# Shaping a nanobody against a PaaX-like protein

The target is a PaaX-like C-terminal domain-containing protein from Nocardioidaceae, and the sequence here may be just one domain of it.

Target sequence: MTWNQTHERYRLLNEAEAELRSGVARRLPWSPAHAEAFGTPERLAQALRHRWRIRFQAQLDPTLSQEEYEATFADLLADLAPLMGRIGTHEFREELADASA

The binder is a nanobody (VHH), with three binding loops called CDR1, CDR2 and CDR3.

Starting design: DVQLVESGGGLVQPGGSLRLSCAASGFVFRVYALGWFRQAPGKEREFIGAINRNGDETYYADSEQGRFTISRDNSKNTLYLQMNSLRPEDTAVYYCAKDRGNFLLGTTVADAKYWGQGTLVTVSS

This is the structural model for those sequences.
């Protein structure tokens, strides 16, 4: 993937998150640019889930105290919640449940 | 409670430099990405750039031309913006913000959940 393709992919992921957070239709945006970058709406959703998995892994640092972990997890989950209606799958919800335990 | 306090603004001549600081408290600083924004008089708030939790990756708005450098010191819970070769059009109130986790992809004003009060930078002869 070229540098320009990587930048375009990230821009489209940002656009998708913003649309889901807007609260209007809460739908994945889908244009020729999205089709070029992701192929299908499901692959866009998969890319969003992957971005969030990486974000949780990075921010739930193993050096956190229990109190810090719980606060960070709650903040991340609150930020993710608006997207879950569209990108939440059974597998993804199970992953989050296991991480909270 | 989350608190972000910007400092280091002031009056500077064109071509000069300033280093802005953002002192953070009320959250686990070392695990969050952070960003800088600015708002010129009569304009909407504009994204400048962001830095990941470790400080080893930075992302700048396409409009920035390498004059600004973002850094952080997690031991001091402080974010920095080094501004060089300043121009009158850089006159603005500068804000730091806690990123909602979109640090590698740039942020919009809508994505910045917590803002500081800002520090004024005036570039004038």
């Amino acid at each position: 993937m070229t540098w320009n393709q990587t930048h375009e992919r990230y821009r489209l992921l940002n656009e998708a998150e913003a649309e889901l957070r807007s609260g209007v239709a809460r739908r994945l945006p889908w244009s020729p640019a999205h089709a070029e970058a992701f192929g299908t709406p499901e692959r866009l959703a998969q890319a969003l889930r992957h971005r969030w998995r990486i974000r949780f892994q990075a921010q739930l640092d193993p050096t956190l105290s229990q109190e810090e972990y719980e606060a960070t997890f709650a903040d991340l989950l609150a930020d993710l919640a608006p997207l879950m209606g569209r990108i939440g799958t059974h597998e993804f919800r199970e992953e989050l449940a296991d991480a909270s335990a | 409670d989350v608190q972000l306090v910007e400092s280091g603004g002031g009056l500077v001549q064109p071509g000069g430099s300033l280093r802005l600081s953002c002192a953070a408290s009320g959250f686990v600083f070392r695990v969050y990405a952070l960003g800088w924004f600015r708002q010129a008089p009569g304009k909407e708030r504009e994204f400048i750039g962001a830095i990941n939790r470790n400080g080893d990756e930075t992302y700048y708005a396409d409009s920035e031309q390498g004059r600004f450098t973002i850094s952080r010191d997690n031991s001091k819970n402080t974010l920095y913006l080094q501004m060089n070769s300043l121009r009158p059009e850089d006159t603005a109130v500068y804000y730091c913000a806690k990123d909602r986790g979109n640090f590698l992809l740039g942020t919009t004003v809508a994505d910045a959940k917590y803002w500081g009060q800002g520090t004024l930078v005036t570039v004038s002869s």

The site on the target is mostly helical. It includes an N-terminal stretch bearing W3, H7, Y10 and N14, a helix end and loop running from A58 to L64, and an acidic stretch bearing E68, D75 and D79. Residues are numbered sequentially along each chain, not by an antibody scheme.

All structures and binding outcomes here are computational estimates, and none has been measured. Each mutant is made from the best design so far and compared with it.

## The base of CDR3

What happens when D99L replaces an acidic side chain in CDR3 with a hydrophobic one?

Result: Predicted affinity increases, and D99L is carried forward. Neither side chain makes a lasting contact with the target, so direct contacts do not explain the gain. The nanobody does shift its pose: its K113 now rests against target D79, while its R53 stops packing against target A58. Position 99 may act indirectly, through the way the loop sits.

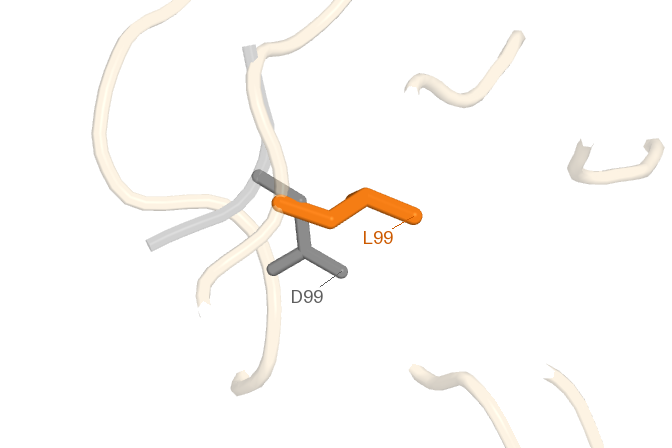
D99L has no target residue near enough to draw; close-ups show the old side chain in gray, the new one in orange and target residues in blue. Each close-up shows one of several predicted models, with close polar atoms joined by dashes; the discussion ignores those that don't recur across predictions.

Next door, what does R100N do by trading a long, positive side chain for a short, neutral one?

Result: Predicted binding is weaker, so arginine stays. It forms a salt bridge with target D79, lies against target R21 despite their like charges, and hydrogen bonds through its backbone to target Q59. Asparagine retains only packing and a hydrogen bond with D79. Arginine's reach and charge pairing apparently outweigh any repulsion from R21.

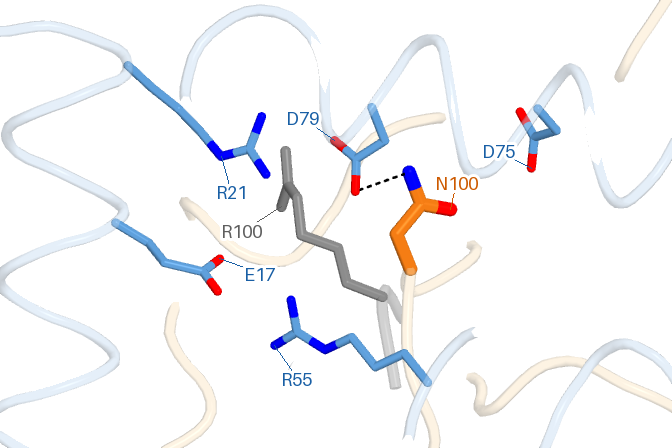
R100N is shown with target E17, R21, R55, D75 and D79.

## CDR1, CDR2 and the target's loop

Does it matter if D56G removes a side chain from CDR2?

Result: The mutation is predicted to be tolerated, with no clear gain, and is not kept. Neither aspartate nor glycine engages the target steadily, which probably explains the indifference.

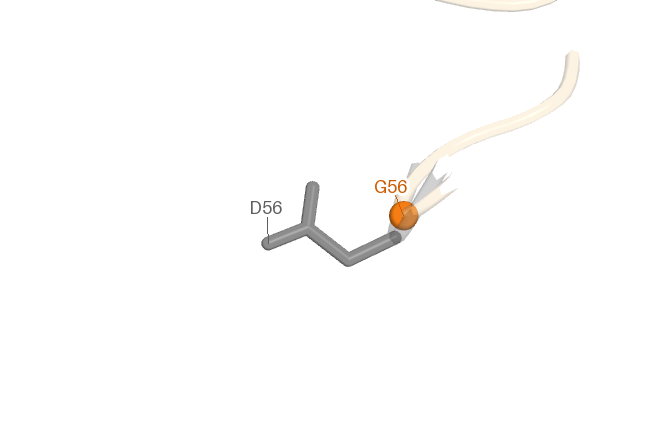
D56G is shown with no target residue close enough to draw.

How does CDR1 respond to V31Q, which swaps a compact hydrophobic side chain for a longer, polar one?

Result: Predicted affinity falls sharply, and valine stays. Valine sits against target Q59, and glutamine may fit that space poorly. The mutant cannot be placed on the target reliably, however, so its contacts are unknown and this explanation is tentative.

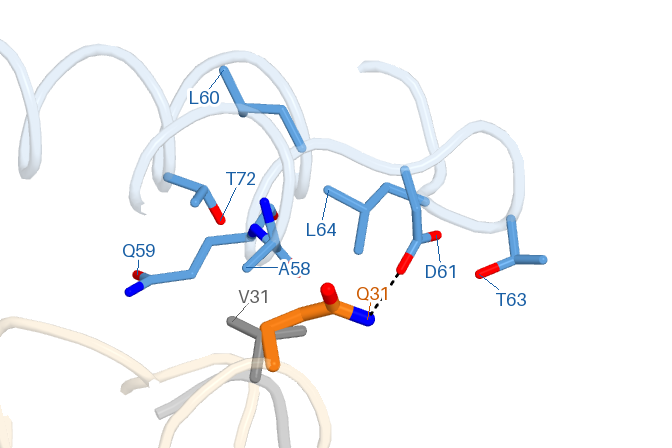
V31Q is shown among target residues including A58, Q59, D61, L64 and T72.

What if R53I puts a branched hydrocarbon in place of a positive charge in CDR2?

Result: Predicted binding is about the same, and the mutation is set aside. Arginine hydrogen bonds to the backbone of target A58 and forms a salt bridge with target D61, whereas isoleucine simply packs against A58. New contacts elsewhere may compensate: binder R30 pairs with D61, the backbone of binder V31 bonds to target Q59, and binder F103 meets target R51.

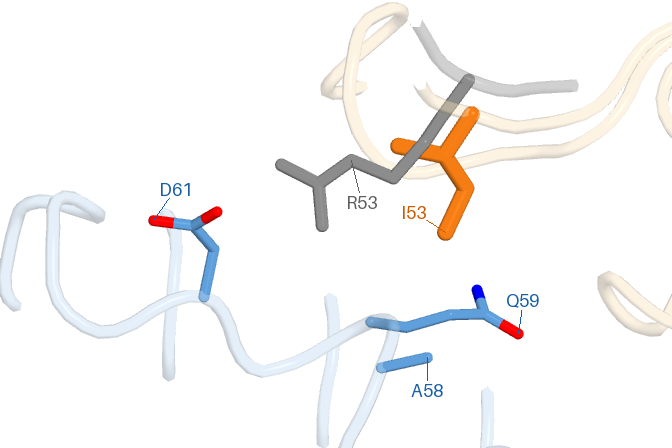
R53I is shown beside target A58, Q59 and D61.

And what if R53K puts lysine at the same position?

Result: This mutant is predicted to bind more tightly, so R53K joins D99L. Lysine preserves the hydrogen bond to target A58 and the salt bridge with target D61, though not arginine's packing against D61. Meanwhile, binder Y32 gains contact with target T72, and binder D111 packs against and hydrogen bonds to target Y10. The slimmer cation may satisfy the same partners while letting the other loops settle.

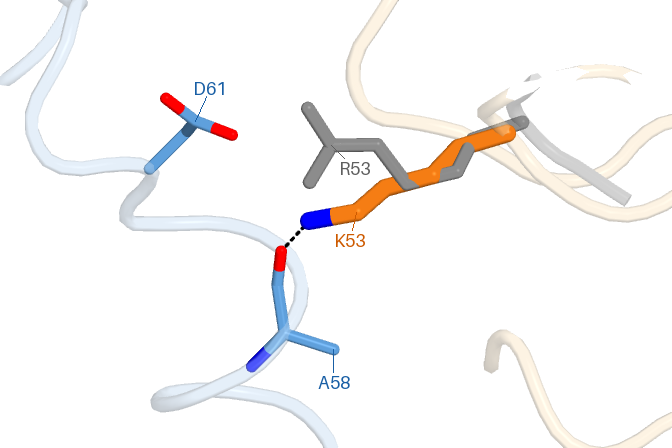
R53K is shown beside target A58 and D61.

## CDR3 and CDR2 across the helical face

What comes of K98Y, which exchanges a positive charge for an aromatic ring at the start of CDR3?

Result: Predicted affinity holds roughly level, and lysine is retained. Its salt bridge with target D75 gives way to a glancing contact from tyrosine. Among other rearrangements, binder K113 gains a salt bridge with target D79, which may offset the loss.

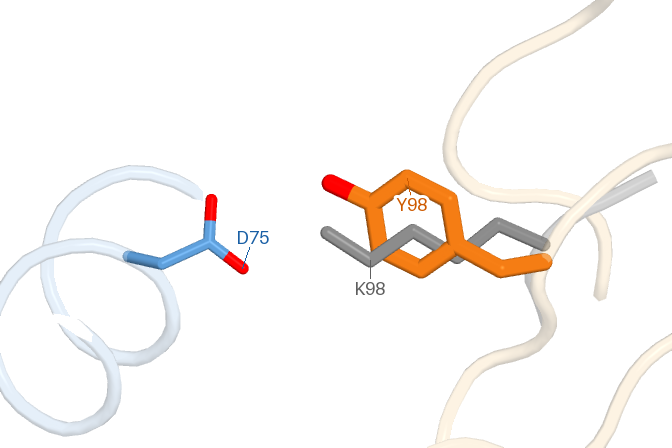
K98Y is shown with target D75.

Farther along CDR3, how does T108I fare, keeping a branched shape but dropping the hydroxyl?

Result: Predicted affinity decreases, so threonine stays. It only grazes target N14, and isoleucine finds no steady partner. The larger change is nearby, where binder F103 and D111 both lose their hold on target Y10. Threonine may support the loop shape that presents those residues.

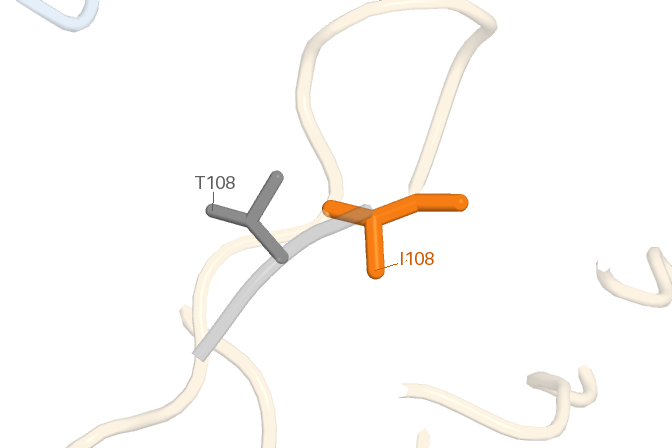
T108I is shown with the old binder laid onto the new pose and no target residue near enough to draw.

Back in CDR2, what does an aromatic ring do in K53Y?

Result: The mutation is predicted to be severely damaging and is not kept. Lysine's bonds to target A58 and D61 vanish, and tyrosine makes no stable contact in their place. Binder Y32 also loses target T72, and binder D111 loses target Y10. New contacts from binder L105 and G106 to target Y10 and N14 seem too little to compensate. Unlike isoleucine, tyrosine gives up the charge without even packing against A58.

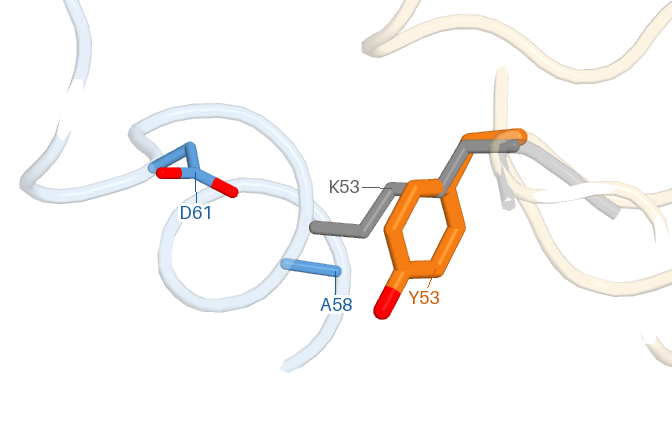
K53Y is shown with target A58 and D61.

Near the end of CDR3, does it matter if K113R exchanges one positive side chain for another?

Result: Predicted affinity rises, and K113R is carried forward with D99L and R53K. Lysine bonds to the side chain and backbone of target D75 but only packs against target D79. Arginine gives up the backbone bond and forms salt bridges with both aspartates. Its broad guanidinium group plausibly suits two acids lying one helical turn apart.

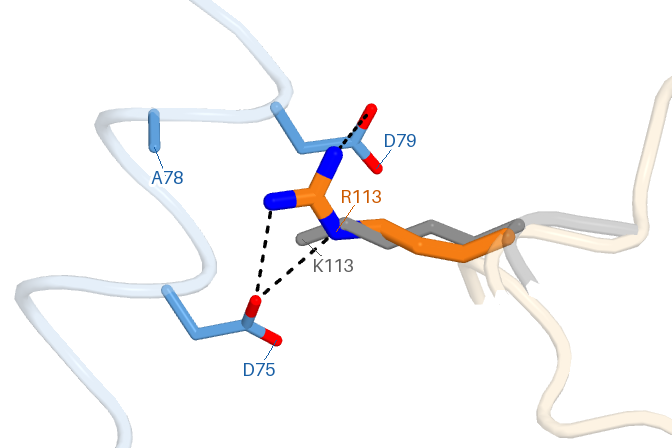
K113R is shown with target D75, A78 and D79.

What happens when Y114V shrinks the neighbouring CDR3 side chain?

Result: Predicted binding hardly changes, and tyrosine stays. Its ring merely brushes target D75, so there seems to be little to lose when valine makes no lasting contact.

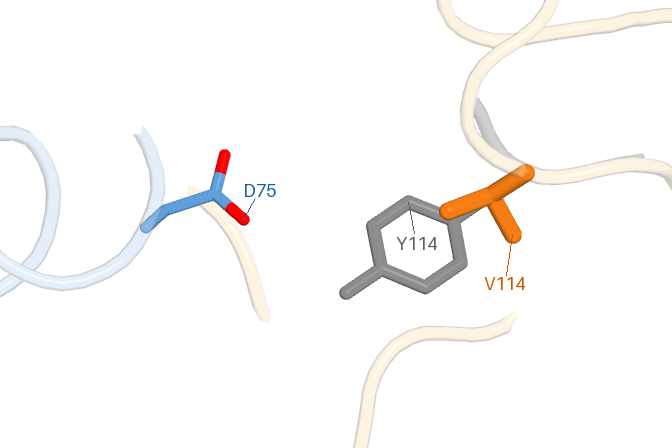
Y114V is shown near target D75.

How does R100Y fare, with a large, neutral ring near the base of CDR3?

Result: This mutant is predicted to bind far more weakly, so arginine remains. Tyrosine packs against target W52, R55, L76 and D79, but a hydrogen bond replaces the salt bridge to D79. Elsewhere, binder Y32, F103 and D111 lose contacts, and binder R113 comes near the like charge of target R21. Both neutral replacements at position 100 do worse, which suggests that charge matters more here than added packing.

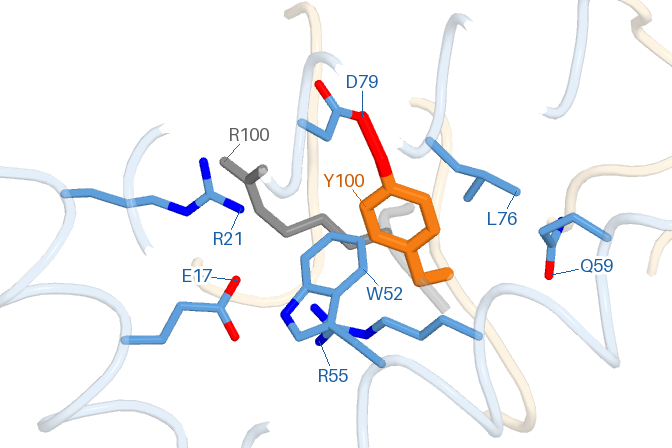
R100Y is shown among target residues including R21, W52, R55, L76 and D79.

## The target's N-terminal helix, loop and acidic stretch

What does a negative charge do in the middle of CDR3, as in L105E?

Result: The mutation is predicted to be tolerated, but it is not adopted. Leucine lies against target W3, T6 and H7, and glutamate still reaches W3 and H7. Its methylene groups may supply enough packing while the charge stays in water.

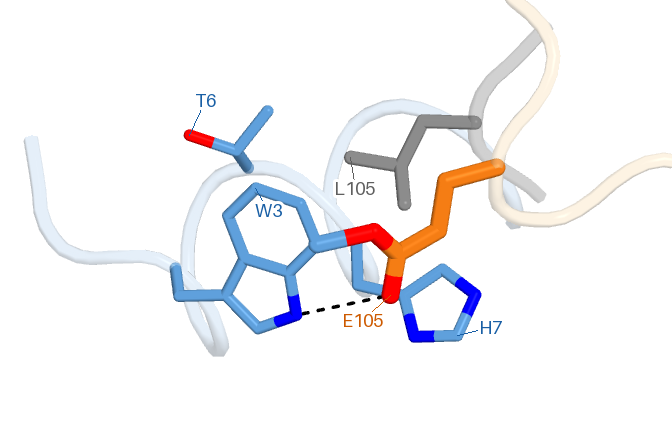
L105E is shown with target W3, T6 and H7.

How does V31Q behave in CDR1 now that the binder carries K53 and R113?

Result: Predicted binding is again much weaker, and valine is retained. Glutamine keeps the backbone hydrogen bond to target Q59, but its side chain packs against target L64 instead of Q59. Binder K53 also loses its salt bridge with target D61. The longer side chain appears to disturb both its own fit and that of the adjacent loop.

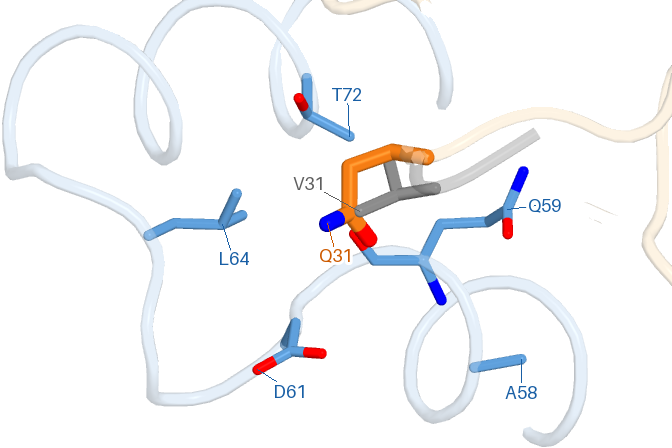
V31Q is shown with target A58, Q59, D61, L64 and T72.

What follows when T107L adds hydrophobic bulk to CDR3?

Result: Predicted affinity is essentially unchanged, so threonine stays. Leucine turns a faint touch on target Y10 into real packing, but binder V31 loses its backbone hydrogen bond to target Q59. The two effects may cancel.

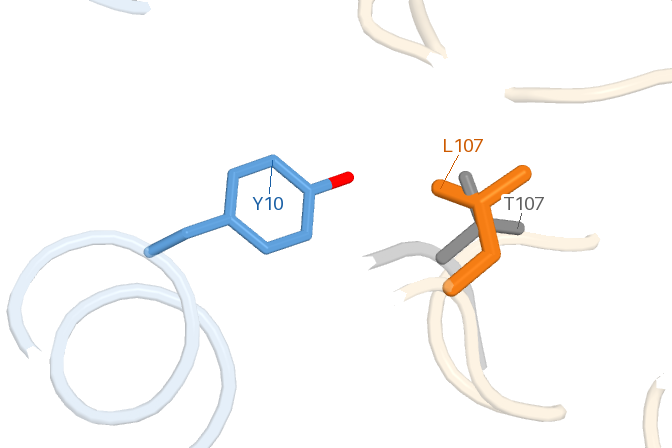
T107L is shown beside target Y10.

What is the effect of Y59Q, which replaces a ring in the binder's CDR2 with an amide?

Result: The mutant is predicted to bind about as well and is not kept. Tyrosine only skims target H7, and glutamine has no steady contact. Binder F103 also leaves target Y10, apparently at little cost.

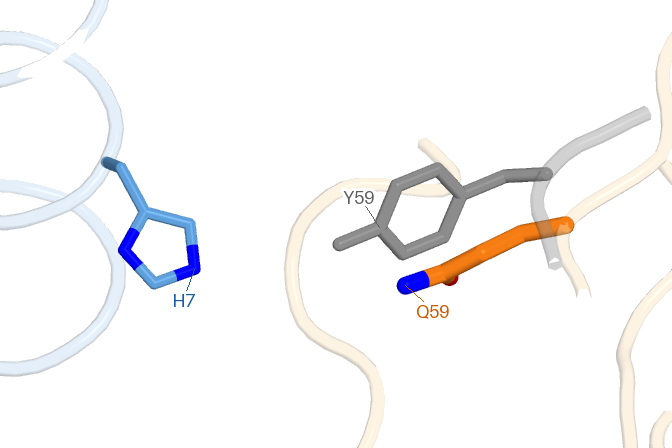
Binder mutation Y59Q is shown near target H7.

Does removing just a hydroxyl from the end of CDR3, in Y114F, make a difference?

Result: Predicted affinity stays about level, and tyrosine is retained. Either ring makes only marginal contact with target D75. Together with the valine mutant, this suggests that position 114 contributes little.

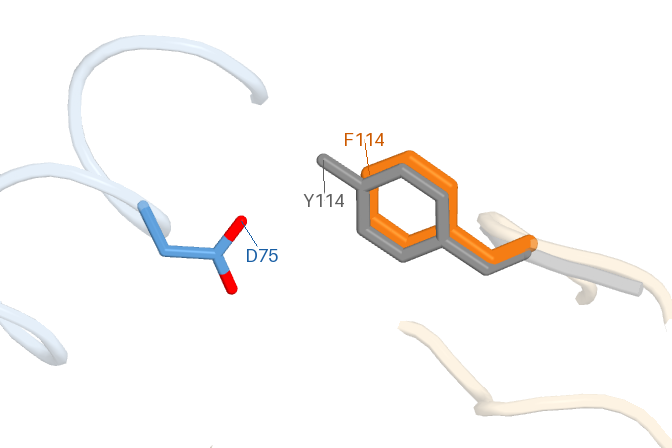
Y114F is shown near target D75.

What does K53Y do in CDR2 with binder R113 in place?

Result: Predicted affinity falls, so lysine stays. Tyrosine again forfeits the bonds to target A58 and D61 without finding a partner, and binder V31 loses its backbone bond to target Q59. The penalty is smaller than before, but its direction is the same in both backgrounds.

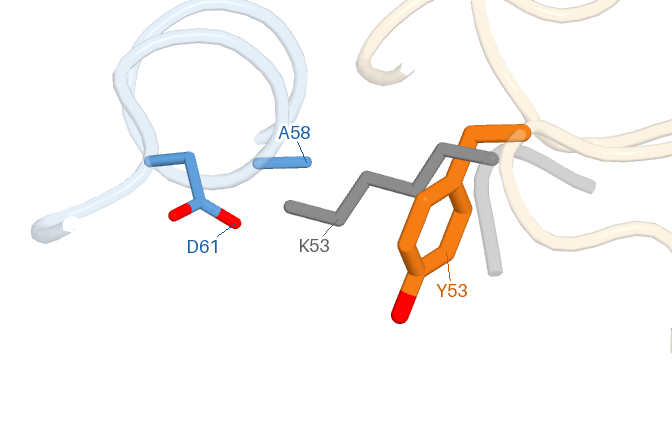
K53Y is shown beside target A58 and D61.

## The whole interface

The best design overall carries D99L, R53K and K113R. It is predicted to bind far more tightly than the starting design, and its interface is modelled with confidence.

Final design: DVQLVESGGGLVQPGGSLRLSCAASGFVFRVYALGWFRQAPGKEREFIGAINKNGDETYYADSEQGRFTISRDNSKNTLYLQMNSLRPEDTAVYYCAKLRGNFLLGTTVADARYWGQGTLVTVSS

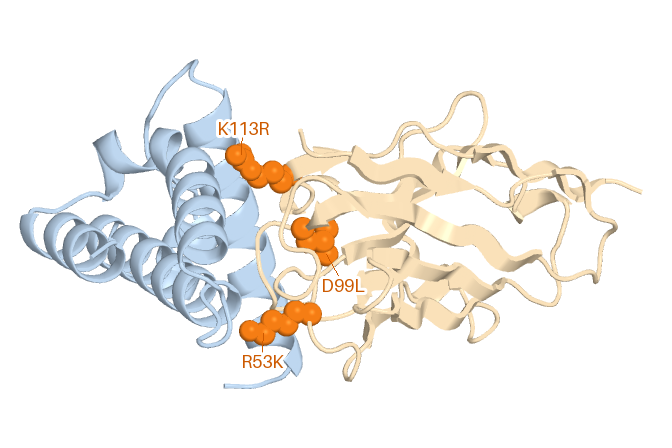
The final complex is shown with the target in pale blue, the binder in pale orange and the side chains that differ from the start as orange spheres.

What, then, does this target want from a binder? The predictions favor positive side chains facing its D75 and D79, especially arginine at binder positions 100 and 113. Binder K98 also pairs with D75, although tyrosine is tolerated there. Near the target's loop, they favor a compact valine at position 31 against target Q59, and lysine at position 53 to reach both the backbone of target A58 and the charge of D61. Binder V28, R30 and Y32 add contacts along the target's acidic stretch, but no mutant tests them.

On the target's N-terminal helix, binder F103 and D111 engage Y10, while binder L105 covers W3, T6 and H7. The predictions also favor leucine at binder position 99 and threonine at 108, possibly because they shape CDR3. Binder positions 56, 59, 105, 107 and 114 accept the replacements tried, with no clear benefit. The changes to avoid, according to the predictions, are glutamine at 31, tyrosine at 53, isoleucine at 108, and a neutral asparagine or tyrosine in place of arginine at 100.